Edits to a two-helix minibinder against the Brassica protein BnaC04g27180D

A tryptophan on one helix of the Brassica protein BnaC04g27180D meets both ends of a 63-residue minibinder, in a site that mixes aromatic and aliphatic side chains with arginines. The structures here are computed, and every effect on binding is a judgement drawn from a predicted interface, not a measurement.

Target sequence: MIRCVFCGERNETREHSFFACPYSYTIWDRVASRFIGRRINPDWSDMLRLVCGGAYSLMDQILIRLLFQVVVYHVWRERNLRRHQQGIKGKDQLVCMVSKAVKNRISSLGYKDHHRLEGLMRRWFEVFG

Starting binder: MNPMTKAQQKELKALYKQEAKDIRALAASEGGQSPEALAKYLKSSNDAIEFLARFLEEQAKNQ

The predicted pose of the binder on its target:
């Protein structure tokens, strides 16, 4: 049995780490709540349904999917670093890293070469500023 | 929990590259939402998400 490196909870499952754990839930809530508009149920299956669903504009749907992928990757990476006694990023730092990573992925699309892709970057700044 | 292997990192990068390609094609499609381009984007996006989901599930089993 391995304890969660963020909160000390005993049963560190995928479902705990994403997103029942207060550390990961706070990060996800901070970055995604403005698109989703409500407090999100931390259940993994409900989260996947939300992210993969079509309840949002296409632009927001793309951003939510990119954001989910980036959050999952960076929370997992911080968790792994902490297990090797190398991770020390707090929630604010991780939110900053996630925001930067999403912006970089939008930039790599070549958004300046295409009007609709410019809308992705514009929408991102409307939300995160 | 083990770090992602070089092979897994390469696969994830390839999935991200395909997703990015499909976003660009969707944006270039007629009306920005052609049914064919949308379906391709949704599949490649779901493939990347599913890769992460399976990776995390396997990490939890090895704990």
């Amino acid at each position: 049995m391995i304890r969660c490196v963020f909160c000390g909870e005993r049963n560190e499952t995928r479902e705990h780490s994403f997103f029942a754990c207060p550390y990961s839930y706070t990060i996800w809530d901070r970055v995604a709540s403005r698109f989703i508009g409500r407090r999100i149920n931390p259940d993994w299956s409900d989260m996947l349904r939300l992210v993969c669903g079509g309840a949002y504009s296409l632009m927001d749907q793309i951003l939510i999917r990119l954001l989910f992928q980036v959050v999952v990757y960076h929370v997992w990476r911080e968790r792994n670093l902490r297990r090797h006694q190398q991770g020390i990023k707090g929630k604010d730092q991780l939110v900053c890293m996630v925001s930067k990573a999403v912006k970089n992925r939008i930039s790599s699309l070549g958004y300046k070469d295409h009007h609709r892709l410019e809308g992705l970057m514009r929408r991102w700044f409307e939300v995160f500023g | 929990m083990n770090p992602m292997t070089k092979a897994q990192q390469k696969e994830l990068k390839a999935l991200y590259k395909q997703e990015a390609k499909d976003i660009r094609a969707l944006a270039a499609s007629e009306g920005g939402q052609s049914p064919e381009a949308l379906a391709k984007y949704l599949k490649s996006s779901n493939d990347a998400i599913e890769f992460l989901a399976r990776f995390l599930e396997e990490q939890a089993k090895n704990q």

That tryptophan is target Trp76, contacted by binder Met4, Phe55 and Leu56. The binder's first helix runs past target Arg105 and Leu109, its second passes target Arg65 and Arg14, and both reach target Gln69. Each step edits the best design so far, called the parent; edited residues always belong to the binder.

Step 1. Our model suggests that Asn2Lys hinders recognition of the target. In the N-terminal loop, asparagine only grazes target Trp76, and lysine grazes target Asn80 as well. Such faint contacts do not explain the loss, and the parent stays.

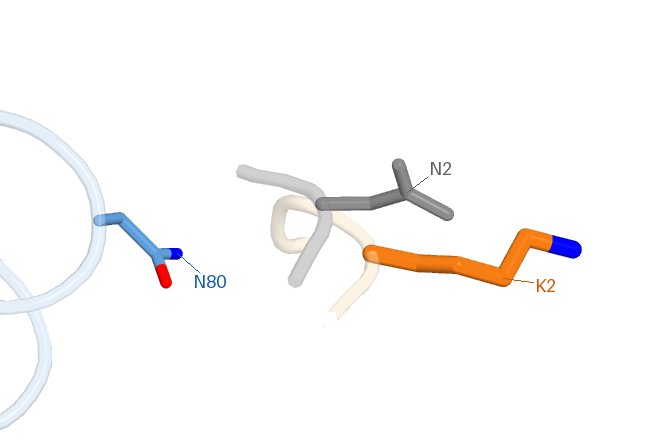
Asn2Lys near target Asn80, with the old side chain gray, the new one orange and target residues blue. In every panel, a dashed line is a polar contact in that particular model; the text goes by what most predictions agree on, which may be fewer bonds.

Step 2. Pro3Phe, Tyr41Pro, Ile49Leu and Leu52Phe together presumably leave the binder far inferior to the parent in binding. No reliable complex emerges. Loop residue Pro3 is peripheral, but on the second helix Tyr41 rests against target Ile62 and Arg65, Ile49 against Cys52, Phe68 and Gln69, and Leu52 against Gln69 and Val72. Proline may disturb the helix, and the other replacements may fit poorly, but their effects cannot be separated.

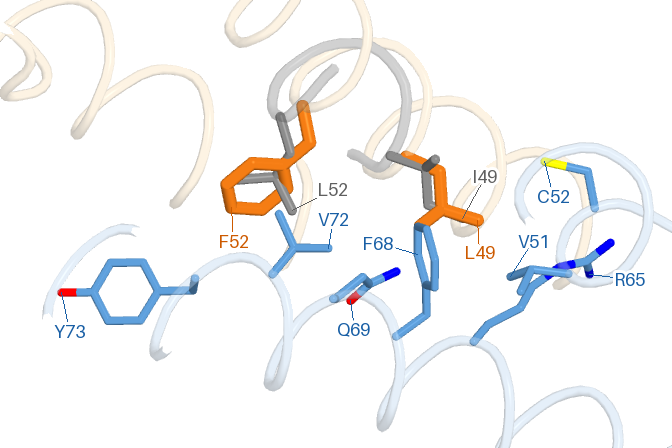
Ile49Leu and Leu52Phe with target Cys52, Phe68, Gln69 and Val72.

Step 3. Introducing Ile49Gln sharply lowers predicted affinity, and the binder cannot be placed with confidence. Isoleucine fills a largely nonpolar patch at target Cys52 and Phe68, where a polar amide probably sheds water without finding good hydrogen-bond partners.

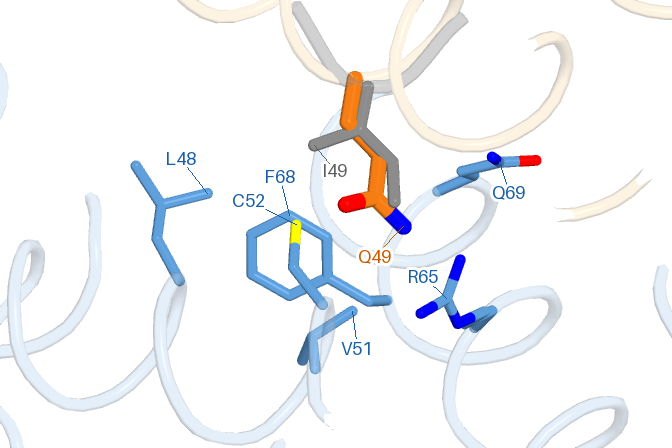
Ile49Gln with target Cys52, Phe68 and Gln69.

Step 4. Tyr41Ser is expected to weaken binding greatly, again leaving the complex uncertain. The tyrosine ring lies against target Ile62 and Arg65. Serine is probably too short to cover them, a shortcoming the earlier proline would share.

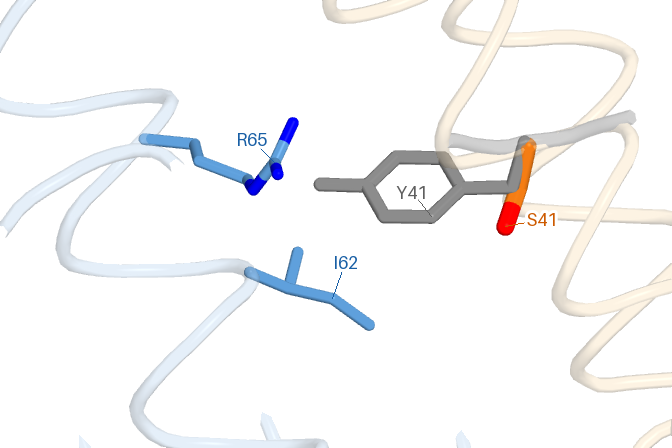
Tyr41Ser, overlaid on the parent's pose, with target Ile62 and Arg65.

Step 5. The model suggests that Glu19Tyr, Gln33Arg, Ala48Leu and Phe55Tyr jointly hinder recognition severely, with no dependable binding position. Glu19, on the first helix, hydrogen-bonds to target Gln69 and forms a salt bridge with Arg105, which a neutral tyrosine cannot reproduce. Loop residue Gln33 brushes target Leu58, while on the second helix Ala48 brushes Gln69 and Phe55 leans on Trp76. Any of the edits could contribute.

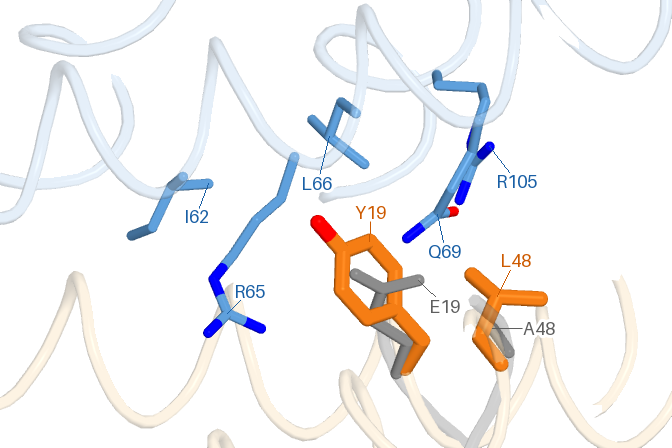
Glu19Tyr and Ala48Leu, overlaid on the parent's pose, with target Arg65, Gln69 and Arg105.

Step 6. With Arg24Phe, Ala27Gln, Leu56Trp and Glu57Gln, the binder presumably binds far less well than the parent. Its placement becomes unreliable. On the first helix, Arg24 meets target Leu109 and Ala27 meets Leu117. On the second, Leu56 nestles among target Arg14, Phe18, Val72 and Trp76, where tryptophan may be too large, and neutralizing Glu57 forfeits a salt bridge to Arg14.

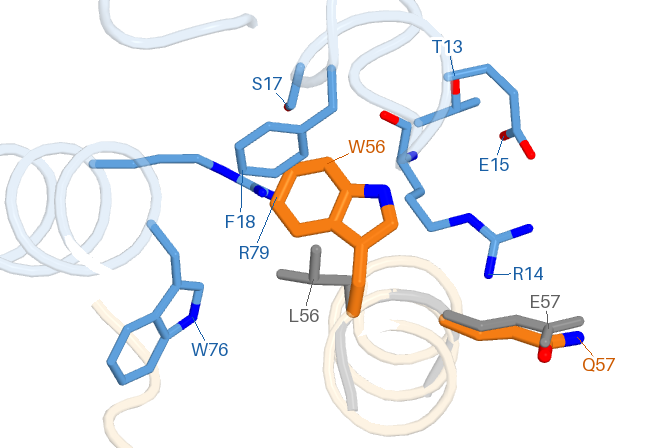
Leu56Trp and Glu57Gln, overlaid on the parent's pose, with target Arg14, Phe18 and Trp76.

Step 7. Introducing Leu12Met, Glu19Gln, Ser45Ala and Asn46Glu lowers predicted affinity steeply, and no trustworthy complex results. Leu12, on the first helix, contacts target Tyr73, while Ser45 and Asn46, on the second, both hydrogen-bond to target Arg65. Losing the serine hydroxyl and the charge at position 19 may outweigh any attraction between the new glutamate and that arginine.

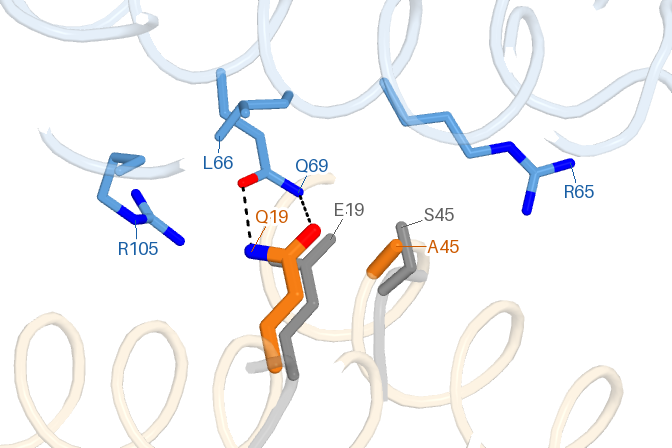
Glu19Gln and Ser45Ala with target Arg65, Gln69 and Arg105.

Step 8. Glu19Thr is expected to weaken binding greatly, leaving the binder without a convincing placement. Threonine is neutral and probably too short to reach target Gln69 and Arg105 as glutamate does. Tyrosine and glutamine also lack the carboxylate, so that group may be what matters, although only threonine is tested alone.

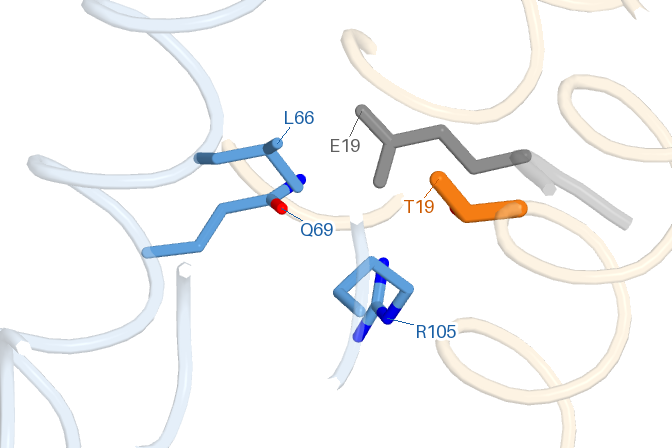
Glu19Thr with target Leu66, Gln69 and Arg105.

Step 9. Our model suggests that Tyr16Glu, Ile23Tyr, Arg24Ile and Ala27Asp strongly hinder recognition. The resulting complex is uncertain. All lie on the first helix, where Tyr16 contacts target Gln69 and Arg105, Ile23 and Arg24 contact Leu109, and Ala27 contacts Leu117. A bulky ring and a charge beside those leucines are plausible liabilities, though neither is isolated.

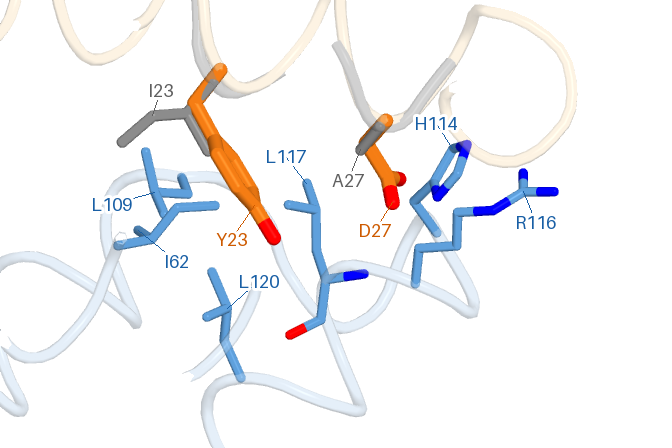
Ile23Tyr and Ala27Asp, overlaid on the parent's pose, with target Ile62, Leu109 and Leu117.

Step 10. Ile23Met, Arg24Trp, Ala27Trp and Ala60Thr presumably make a binder inferior to the parent. Met23 keeps target Leu109 and adds Ile62, while Trp24 trades Leu109 for Asp113. Trp27 spreads beyond target Leu117 to Leu58, Met59 and Ile62, with a backbone hydrogen bond to Arg116. Near the C-terminus, Thr60 contacts target Arg14 as well as Thr13. This broader footprint does not explain the decline, and the starting design remains the parent.

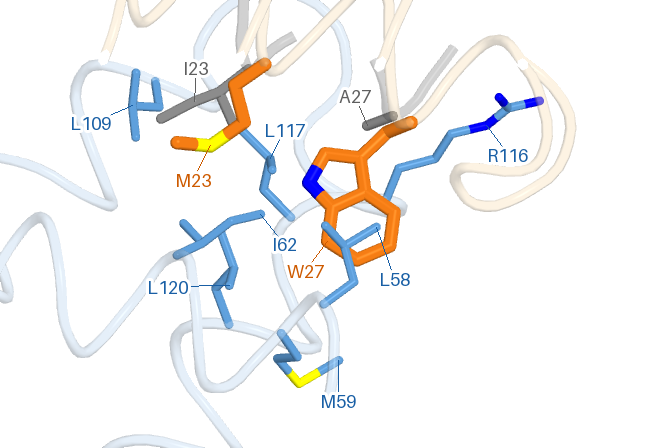
Ala27Trp and Ile23Met with target Leu58, Met59, Ile62, Leu109 and Leu117.

Step 11. Introducing Arg24Pro raises predicted affinity. Proline keeps the contact with target Leu109, and neighbouring Ile23 now reaches target Ile62, although Glu19 loses its salt bridge to Arg105. Proline usually strains a helix, but here it may adjust the first helix so that nonpolar surfaces meet more closely. This variant becomes the parent.

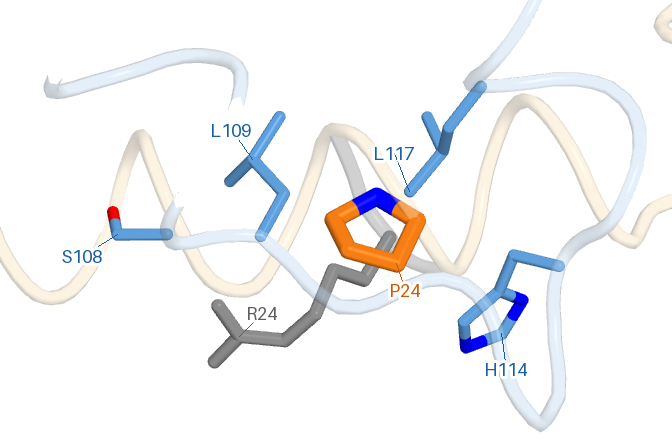
Arg24Pro with target Ser108, Leu109, His114 and Leu117.

Step 12. Ala27Asn is expected to weaken binding greatly. Alanine in the new parent contacts target Arg116, and asparagine adds Leu117. An amide beside a leucine may be costly to bury, which would also fit the earlier glutamine and aspartate, though the tryptophan combination needs another explanation. Alanine is retained.

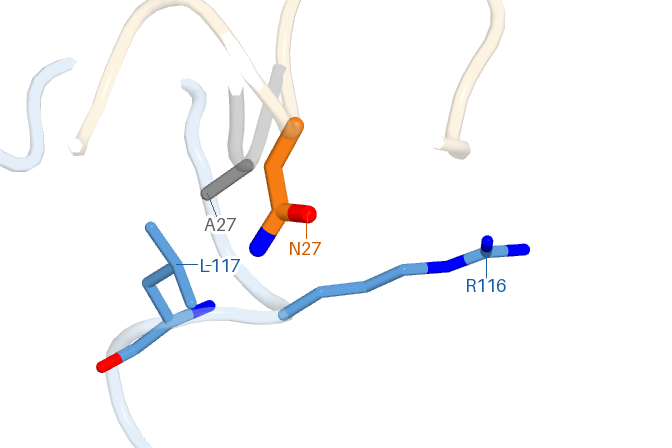
Ala27Asn with target Arg116 and Leu117.

Step 13. The model suggests that Tyr16Gln, Ala20Ser, Leu38Met and Ala53Asp together enhance recognition. On the first helix, Gln16 replaces the ring's packing with a hydrogen bond to target Gln69, and Ser20 hydrogen-bonds to Arg105 where alanine only skimmed Leu109. On the second, Met38 lightly meets target Leu58 and Gln61, whereas leucine had no lasting contact. Asp53 exchanges a backbone hydrogen bond to target Arg14 for a hydrogen bond to Trp44 and contact with Leu48. Binder Leu56 also gains Trp44, while Met4 leaves Trp76. Well-matched polar partners probably help, but the credit is shared, and all four edits pass into the new parent.

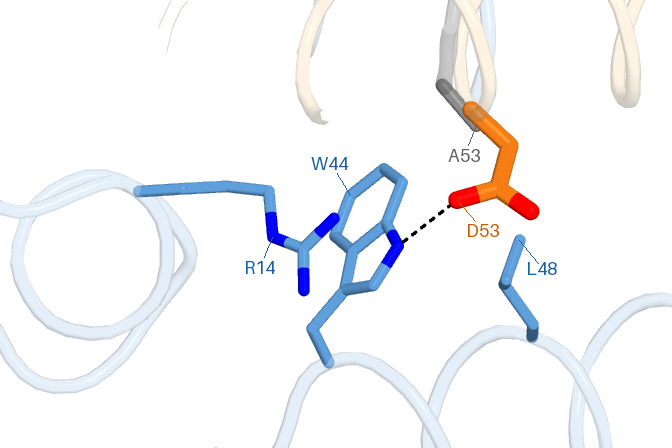
Ala53Asp with target Arg14, Trp44 and Leu48.

Step 14. Pro3Met, Gln16Tyr, Asp53Trp and Leu56Phe presumably leave the binder far inferior to the parent in binding. Position 3 moves from target Trp76 to Asn80. Tyr16 restores packing against target Gln69 and Arg105, with a backbone hydrogen bond to the latter, and Phe56 trades Trp44 for Val72. Trp53 touches target Arg14 and Trp44. The hydrogen bonds to Gln69 from position 16 and to Trp44 from position 53 vanish, which may explain the loss despite the return of the Glu19 salt bridge.

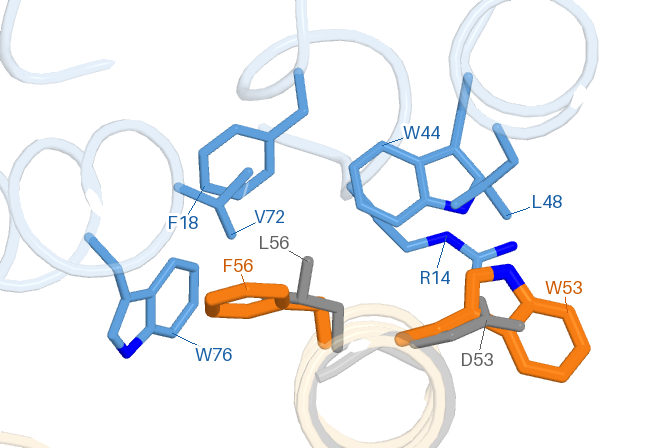
Leu56Phe and Asp53Trp with target Arg14, Phe18, Trp44 and Trp76.

Step 15. Introducing Ala28Trp, Glu30Val, Asn46Met and Leu56Tyr sharply lowers predicted affinity, and no credible complex forms. Ala28, late in the first helix, only skims target Arg116, and loop residue Glu30 has no lasting partner. Likelier causes are that methionine cannot replace the hydrogen bond from Asn46 to target Arg65, and that tyrosine crowds the site of Leu56.

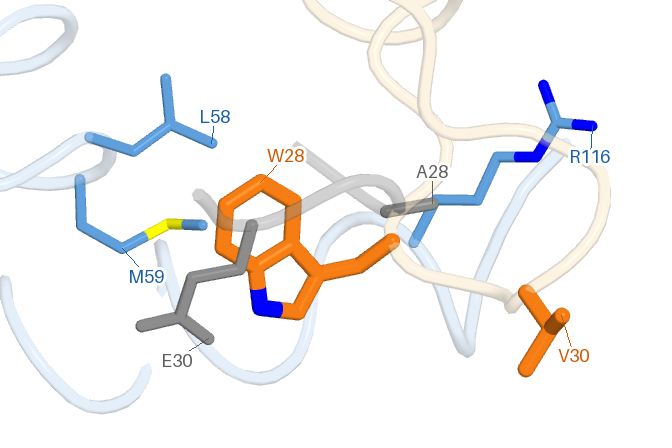
Ala28Trp and Glu30Val, overlaid on the parent's pose, with target Leu58, Met59 and Arg116.

Step 16. Ala25Val, Glu30Arg, Leu52Pro and Leu56Ile are expected to weaken binding greatly. Positions 25, on the first helix, and 30 lack lasting contacts before and after. The binder shifts, however: position 52 leaves target Gln69 and Val72, position 56 leaves its aromatic surroundings, and Gln16 loses its hydrogen bond. Proline and the beta-branched isoleucine may together unsettle the second helix. The parent is kept.

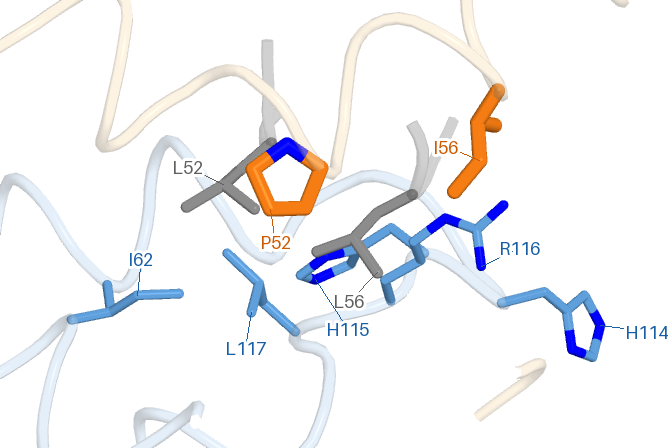
Leu56Ile and Leu52Pro, with the old binder overlaid on the new pose, and target Ile62, Arg116 and Leu117.

The best design comes from step 13 and carries Tyr16Gln, Ala20Ser, Arg24Pro, Leu38Met and Ala53Asp. It is predicted, with a confidently modelled interface, to bind far better than the starting design.

Final binder: MNPMTKAQQKELKALQKQESKDIPALAASEGGQSPEAMAKYLKSSNDAIEFLDRFLEEQAKNQ

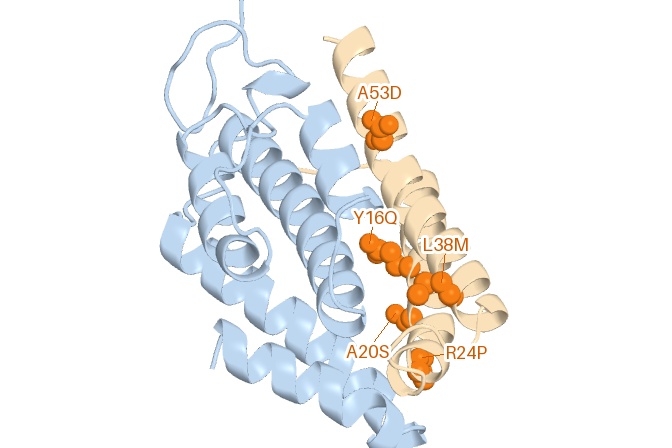
The whole final complex, with the target pale blue, the binder pale orange and side chains that differ from the start as orange spheres.

For this target, the predictions favor a second helix with an aromatic ring at position 41 against target Ile62 and Arg65, and an aliphatic side chain at 49 against Cys52 and Phe68. On the first helix they favor glutamate at 19, hydrogen-bonded to target Gln69, proline at 24 and alanine at 27. These preferences rest on single edits.

With less certainty, they favor binder leucines at 52 and 56 and Phe55 along the target surface from Val72 to Trp76, and Ile23 against target Ile62 and Leu109. Around this packing they favor compact hydrogen-bonding groups: binder Ser45 and Asn46 for target Arg65, Gln16 for Gln69, Ser20 for Arg105 and Asp53 for Trp44.

They disfavor polar replacements at 27 and 49, shortening at 19 and 41, and lysine at 2. Combinations that put proline within the second helix or an aromatic ring at 56 also fare badly, and extra contacts from bulky side chains do not by themselves improve predicted binding.